Researcher: The target is a Panacea domain-containing protein from Staphylococcaceae.

Target sequence: MNEKLEKSYFFNEIDDLIKYLFAKYGKLSPLKLQKGLYFLFAYYGGTYGNSGKFEAEIDYKLPEFLFPAQFLAWDYGPVIEEVYYKNKNEDYDCHVNSPSTLSEINEAYFNENNTNHEVKLFIDELFDEVISTSDFSLVDRSHEDKAWKNAYGKGRNIEMPINEIVEEYLTNNVR

Starting minibinder sequence: MKESRKEALSKLLGRNKNPKKELEKAKKYLKQLKKKKESGERANYWAFLEETEKEIEELERLVEEEEEEEEE

Backbone model:
């Protein structure tokens, strides 16, 4: 009920993260894109999110969530529907391997201070693992999460509550 | 802490790319998606069908290449 008013996001909109990923890693398969966004969101929230313990361990307060998102439970795991259709329409393709896109995102988000630069390193390291992992293995892994199982069990196209997603990924809950 | 999360993710995601195993997974998913499309369900309920078909074609080529190399 109050979640939207109390939450903050590292990226102002998800497209800025997607542009960065396409610019850095090239054109992503639809499954890599969706699973990568999900795991980035979940691990960021669990690592840097607004838990009192972890915020006390960094120099600057980081936003609770990496980007604004609505994850739906589809057969192939968590999916952001808007991103699925925009990617299918090739809306992001102009950013593939674009040095100017990288420069723009670095300046807008990552170059301001050391704490924001740490978020860039987190994104890069996690997405390196996503790229190294086969698409259907990523899907299988996302099916193990309670937030997906709970939403998927309730019906079709059910939203996965974002707090439920990140709770499973808290530091002391890492599997 | 950053290193422990990277290690945990790498361990859980699995790094092996086995075309035969991926082909089996892809075919299972495609069968489910085609059934939903044929039953008249909304397009988002069989999302990724075209992408899965393309992935299967690629996986079939990779499996065929492995079998040809083993026969040599």
């Amino acid at each position: 009920m109050n979640e939207k008013l109390e939450k903050s996001y590292f990226f102002n909109e998800i497209d800025d993260l997607i542009k960065y990923l396409f610019a850095k890693y090239g054109k992503l398969s639809p499954l890599k894109l969706q699973k990568g966004l999900y795991f980035l969101f979940a691990y960021y929230g669990g690592t840097y999110g607004n838990s009192g313990k972890f915020e006390a361990e960094i120099d600057y307060k980081l936003p609770e969530f990496l980007f604004p998102a609505q994850f739906l439970a589809w057969d192939y795991g968590p999916v952001i529907e808007e991103v699925y259709y925009k990617n299918k329409n090739e809306d992001y393709d102009c950013h593939v391997n674009s040095p100017s896109t990288l420069s723009e995102i670095n300046e807008a988000y990552f170059n301001e201070n050391n704490t924001n630069h740490e978020v860039k390193l987190f994104i890069d390291e996690l997405f390196d693992e996503v790229i190294s992992t086969s698409d259907f293995s990523l899907v299988d892994r996302s099916h193990e999460d309670k937030a997906w199982k709970n939403a998927y069990g309730k019906g079709r196209n059910i939203e996965m509550p974002i707090n439920e997603i990140v709770e499973e990924y808290l530091t002391n809950n890492v599997r | 802490m950053k290193e422990s999360r990277k290690e945990a993710l790498s361990k859980l995601l699995g790094r092996n790319k086995n075309p035969k195993k991926e082909l089996e997974k892809a075919k299972k998913y495609l069968k489910q998606l085609k059934k939903k499309k044929e039953s008249g369900e909304r397009a988002n309920y069989w999302a990724f069908l075209e992408e899965t078909e393309k992935e299967i074609e690629e996986l079939e080529r990779l499996v065929e290449e492995e079998e040809e190399e083993e026969e040599e």

Modeller: All structures and binding outcomes here are computed predictions, not measurements.

Researcher: Is the binder mutant with Lys25Leu and Phe48Leu stronger?

Modeller: No, it is predicted to bind about as well. In the parent sequence, Lys25 in helix 2 forms a salt bridge with the target's Asp140, and Phe48 in helix 3 rests against its Pro30, Leu31, Tyr76 and Tyr84. The mutant cannot be placed reliably, so its contacts are unknown. Neither edit is kept.

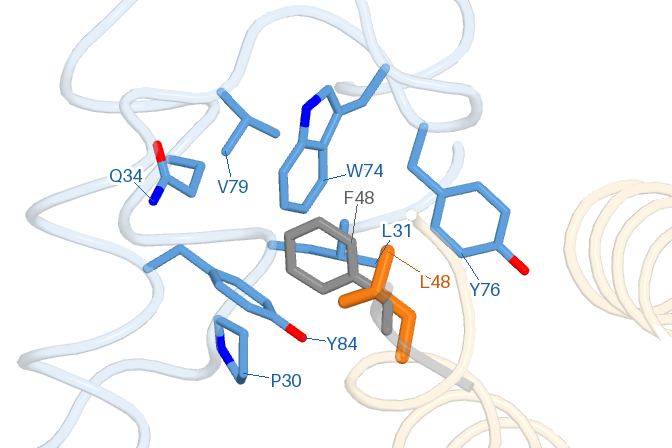
Phe48Leu near Pro30, Tyr76 and Tyr84, with the old side chain gray, the new one orange and target residues blue. The close-ups each come from a single predicted structure, whose polar contacts are dashed; the text follows the consensus of the predictions, so the two can differ.

Researcher: Characterise the outcome of Asn44Ser with Phe48Glu.

Modeller: Predicted binding is impaired, so both are dropped. The pair changes a loop residue touching the target's Trp74 and replaces the ring at 48 with a charge. The pose is again uncertain, and neither edit can be singled out.

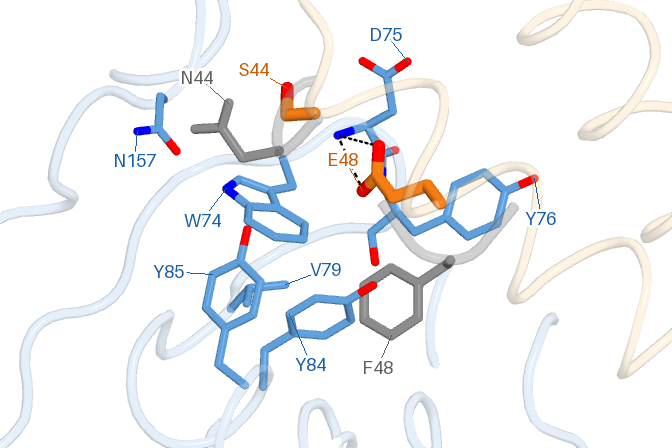
Phe48Glu and Asn44Ser near the target's Trp74, Tyr76 and Tyr84.

Researcher: Tell me if Leu12Phe compromises binding.

Modeller: It doesn't; it strengthens predicted binding and enters the parent sequence. Leu12, in helix 1, touches only the target's Arg141. Phenylalanine also reaches Phe39, Tyr43 and Tyr169, and its backbone hydrogen-bonds to Arg141. The ring probably fills an aromatic pocket. The pose shifts too, pairing binder Arg5 with target Glu125.

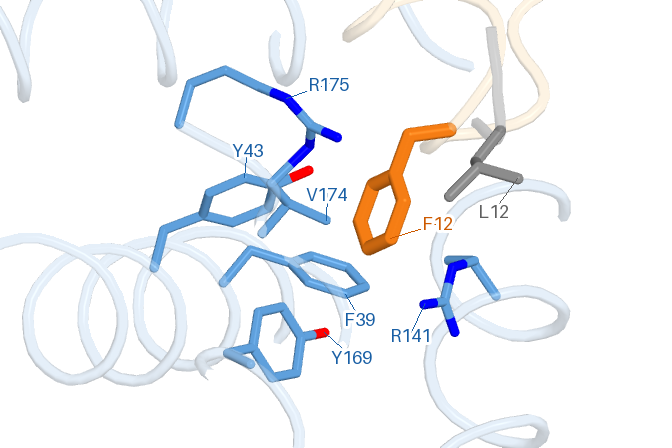
Leu12Phe among the target's Phe39, Tyr43, Arg141 and Tyr169.

Researcher: Do Phe12Val and Lys36Met make a stronger binder?

Modeller: No, a weaker one is predicted, and the parent sequence stays. The short valine retains only the target's Arg141, losing the aromatic neighbours. In helix 2, methionine still touches target Asp75 but cannot form lysine's salt bridge. Either loss could matter.

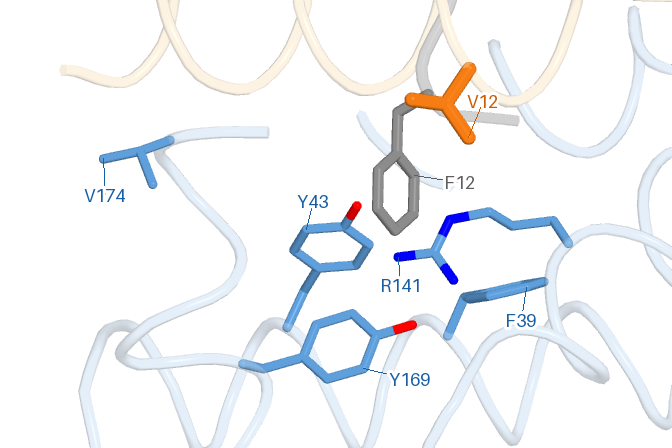
Phe12Val beside the target's Phe39, Tyr43 and Arg141.

Researcher: How does Leu13Phe with Glu55Ile turn out?

Modeller: Modelled binding is essentially unchanged, so neither is adopted. In helix 1, Phe13 meets the same target residues as leucine, including Phe39, Val130 and Leu138. In helix 3, Ile55 removes a negative charge beside target Asp135, but binder Phe12 loses its backbone hydrogen bond. Small effects may cancel.

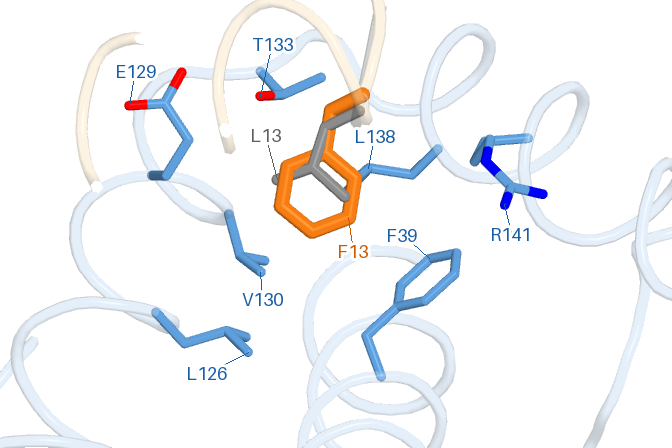
Leu13Phe near the target's Phe39, Val130 and Leu138.

Researcher: Do Asn44Val and Thr52Val compromise binding?

Modeller: Yes, in the prediction, and both are discarded. Val44 still touches the target's Trp74. In helix 3, Val52 stays against target Phe136 but lacks the hydroxyl that bonds threonine to Tyr76. That loss may contribute, though the loop edit could be responsible instead.

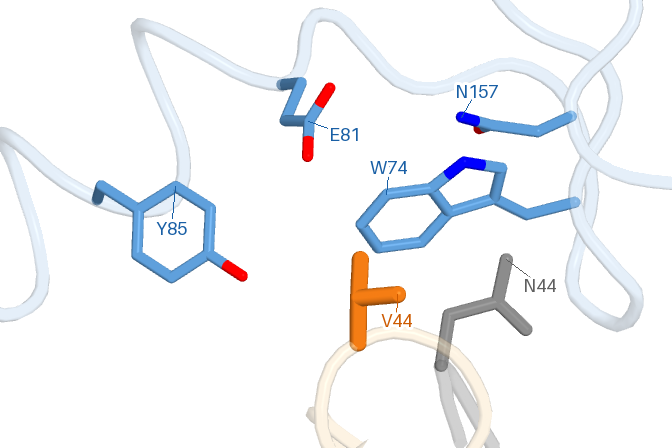
Asn44Val beside the target's Trp74, Tyr85 and Asn157.

Researcher: Is the mutant with Tyr45Asn and Glu51Asp a stronger binder?

Modeller: Yes, it is predicted to be stronger, and both join the parent sequence. In the loop, Tyr45 simply leans against the target's Arg156, whereas asparagine also hydrogen-bonds to it. In helix 3, the shorter Asp51 keeps glutamate's contact with target Pro30. The new bond is a plausible reason, but the edits aren't separated.

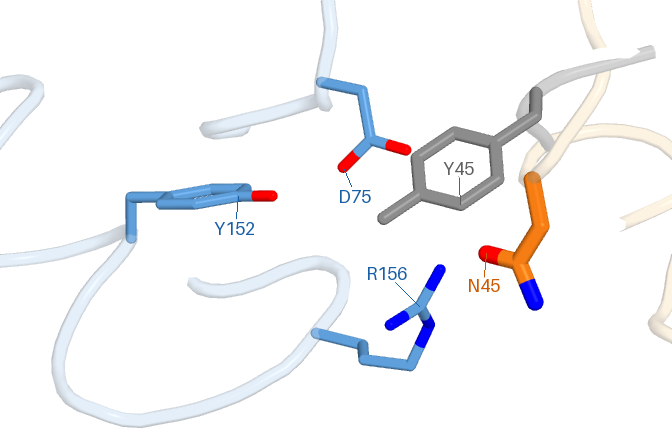
Tyr45Asn near the target's Asp75, Tyr152 and Arg156.

Researcher: Characterise Lys6Ser with Glu55Asn.

Modeller: Computed binding is impaired, so neither stays. In helix 1, serine trades lysine's packing against the target's Glu129 for hydrogen bonds to Glu125 and Glu129. Asn55 only grazes target Asp135 and Phe136. Losing glutamate's contact with that ring may outweigh the relief of charge repulsion.

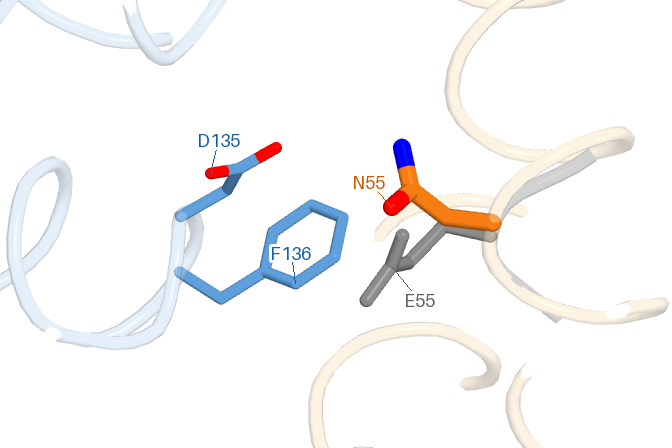
Glu55Asn beside the target's Asp135 and Phe136.

Researcher: Tell me if Lys6Ser with Arg15Lys compromises binding.

Modeller: Yes, predicted binding suffers, and the pair is dropped. Ser6 again bonds to the target's Glu129. In the loop, Arg15 has no lasting target contact, while lysine gains a salt bridge to Glu129 and a hydrogen bond to Ser132. These gains leave the decline unexplained.

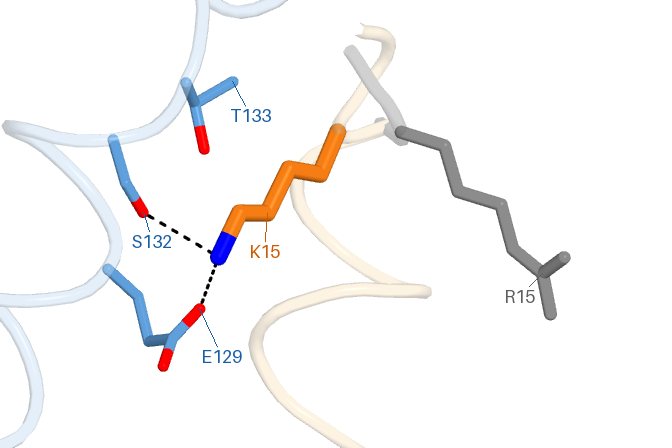
Arg15Lys near the target's Glu129, Ser132 and Thr133.

Researcher: Do Phe12Pro and Asn45Glu give a stronger binder?

Modeller: No, a much weaker one is predicted, so the parent sequence stands. Proline all but leaves the aromatic pocket and probably distorts helix 1, since binder Lys6, Leu9 and Leu13 also lose contacts. Glu45 forms a salt bridge with the target's Arg156 but sits near the like-charged Asp75.

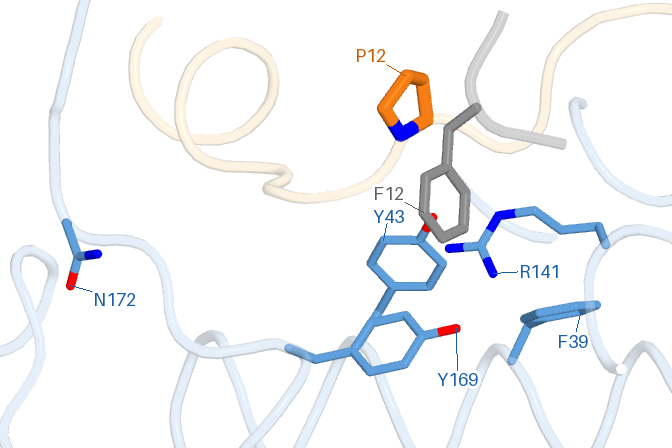
Phe12Pro near the target's Phe39, Tyr43 and Arg141.

Researcher: What is the outcome of Phe12Trp with Gly14Thr?

Modeller: Predicted binding is impaired, and both are set aside. Tryptophan touches only the target's Arg141, suggesting it is too bulky for the pocket, and binder Leu13 loses target Phe39 and Leu138. In the loop, threonine gives up glycine's faint contact with target Thr133 and may also restrict the backbone.

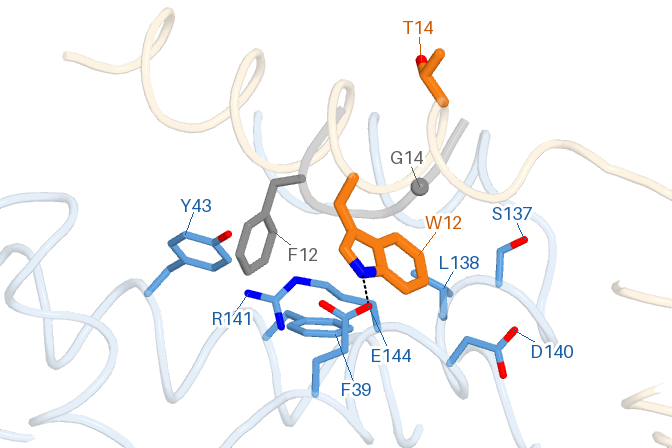
Phe12Trp and Gly14Thr near the target's Phe39, Leu138 and Arg141.

Researcher: Do Tyr29Ile and Phe48Trp compromise binding?

Modeller: Yes, severely in the prediction, and neither is kept. Tyr29, in helix 2, lies against the target's Tyr76, Phe136, Val139 and His143 and hydrogen-bonds to Asp140. Isoleucine lacks its ring and hydroxyl, while tryptophan may crowd the space around 48. With no dependable pose, both explanations are tentative.

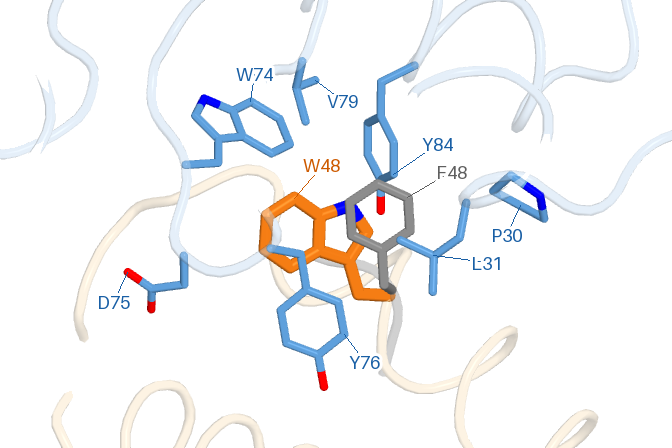
Phe48Trp, laid onto the parent sequence's pose, near the target's Trp74, Tyr76 and Tyr84.

Researcher: Is the mutant with Phe48Glu and Thr52Ala stronger?

Modeller: Yes, it is predicted to bind far more strongly, and it becomes the parent sequence. Glu48 gives up several hydrophobic contacts but stays against the target's Trp74 and Tyr76 and hydrogen-bonds to the Tyr76 backbone, despite Asp75 nearby. The small Ala52 touches Tyr76 as well as Phe136, and binder Lys36 gains a bond to target Tyr152. The helices may settle closer. Phe48Glu fares worse alongside Asn44Ser in the starting design, so context seems to matter.

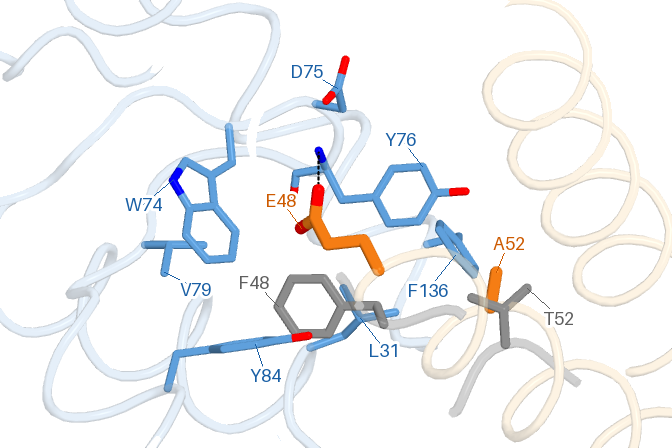
Phe48Glu and Thr52Ala near the target's Trp74, Tyr76 and Phe136.

Researcher: Characterise Lys6Ser with Lys20Arg.

Modeller: Modelled binding is about the same, so neither is adopted. Ser6 replaces packing against the target's Glu129 with a hydrogen bond. Position 20, in helix 2, makes no persistent target contact with either side chain.

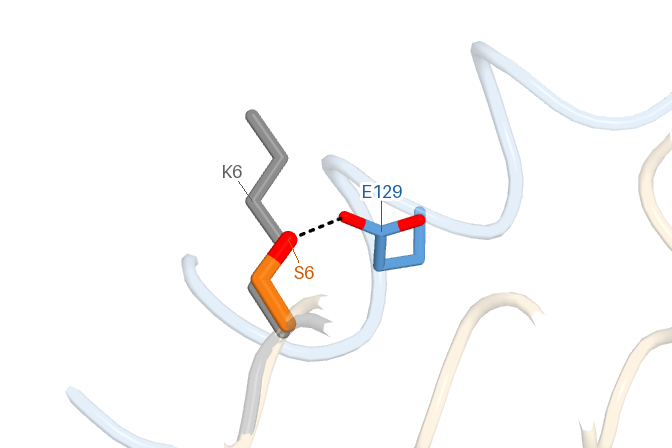
Lys6Ser beside the target's Glu129.

Researcher: Tell me if Lys6Ser alone compromises binding.

Modeller: No, predicted binding is intact, though the edit isn't kept. The same exchange at the target's Glu129 appears to be an even trade. This suggests that Glu55Asn and Arg15Lys account for the earlier declines, although the parent sequence differs there.

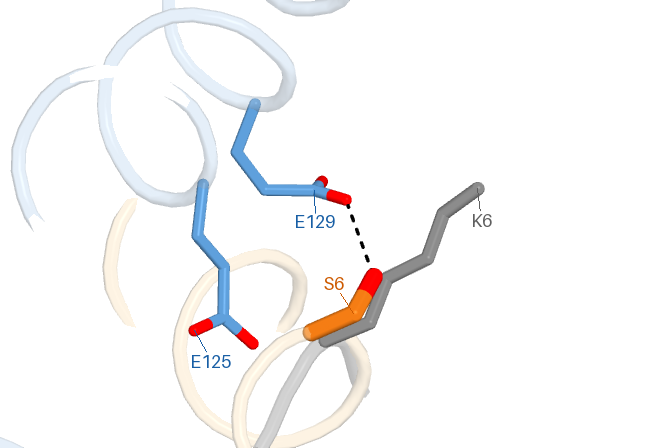
Lys6Ser near the target's Glu125 and Glu129.

Researcher: Is the Phe12Asp mutant a stronger binder?

Modeller: No, it is predicted to bind about as well, and Phe12 stays. Aspartate loses the ring's packing but hydrogen-bonds to the target's Tyr43 and forms a salt bridge with Arg141. Those polar bonds apparently compensate, an option valine and proline lack.

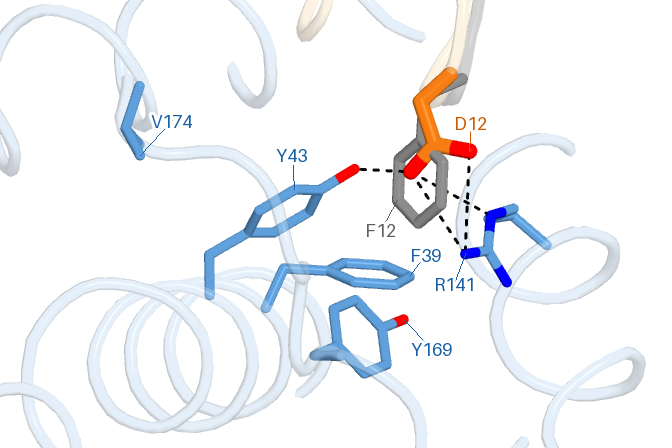
Phe12Asp near the target's Tyr43 and Arg141.

Researcher: Characterise the outcome of Tyr29Asn.

Modeller: Predicted binding is impaired, and the edit is dropped. Asparagine only brushes the target's Tyr76, losing tyrosine's contact with Phe136 and Val139 and its hydrogen bonds to Asp140 and His143. New bonds elsewhere don't compensate, so the ring's reach and its hydroxyl probably matter.

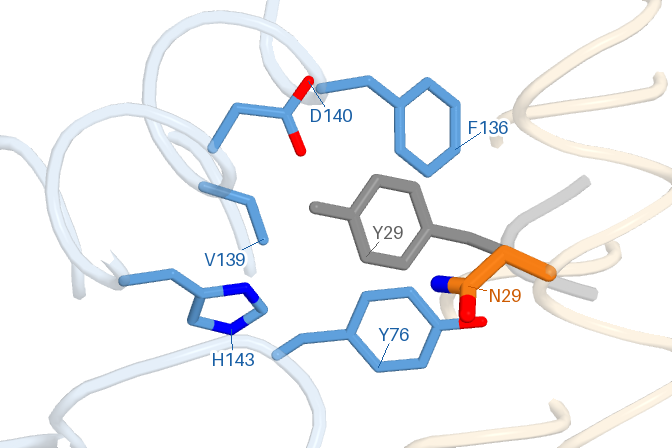
Tyr29Asn near the target's Tyr76, Phe136, Asp140 and His143.

Researcher: Which design is best overall?

Modeller: The one carrying Leu12Phe, Tyr45Asn, Phe48Glu, Glu51Asp and Thr52Ala. It is predicted to bind far better than the start, with a confidently modelled interface.

Final sequence: MKESRKEALSKFLGRNKNPKKELEKAKKYLKQLKKKKESGERANNWAELEDAEKEIEELERLVEEEEEEEEE

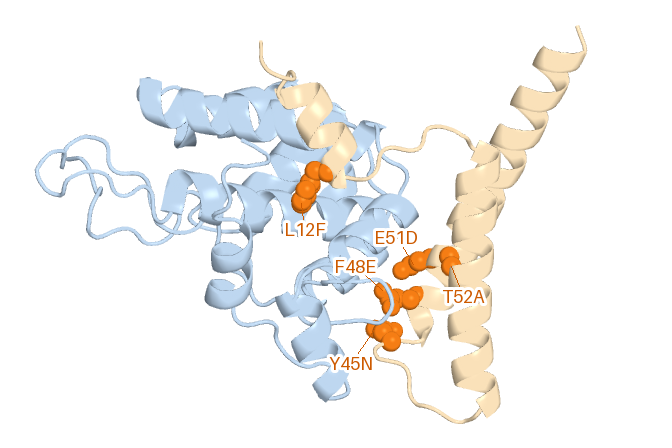
The final complex, with the target pale blue, the binder pale orange and side chains that differ from the start as orange spheres.

Researcher: What does this target want from a binder?

Modeller: In helix 1, the predictions favor phenylalanine at 12, against the target's Phe39, Tyr43, Arg141 and Tyr169, although aspartate does about as well through polar bonds. A hydrophobic residue at 13 adjoins it. In helix 2, they favor Tyr29 reaching from target Tyr76 to Asp140 and His143, with lysines at 25 and 36 facing Asp140 and Asp75.

In the loop and helix 3, they favor two pairs. Glu48 and a small Ala52 sit against target Tyr76. Asn45 and Asp51 supply short polar side chains, which in the final model bond to target Tyr85, and to Tyr84 and Lys88, respectively.

The predictions argue against shrinking Tyr29 and, less firmly because other edits accompany them, against valine, proline or tryptophan at 12 and replacing Asn44. Extra hydrogen bonds alone do not guarantee better predicted binding.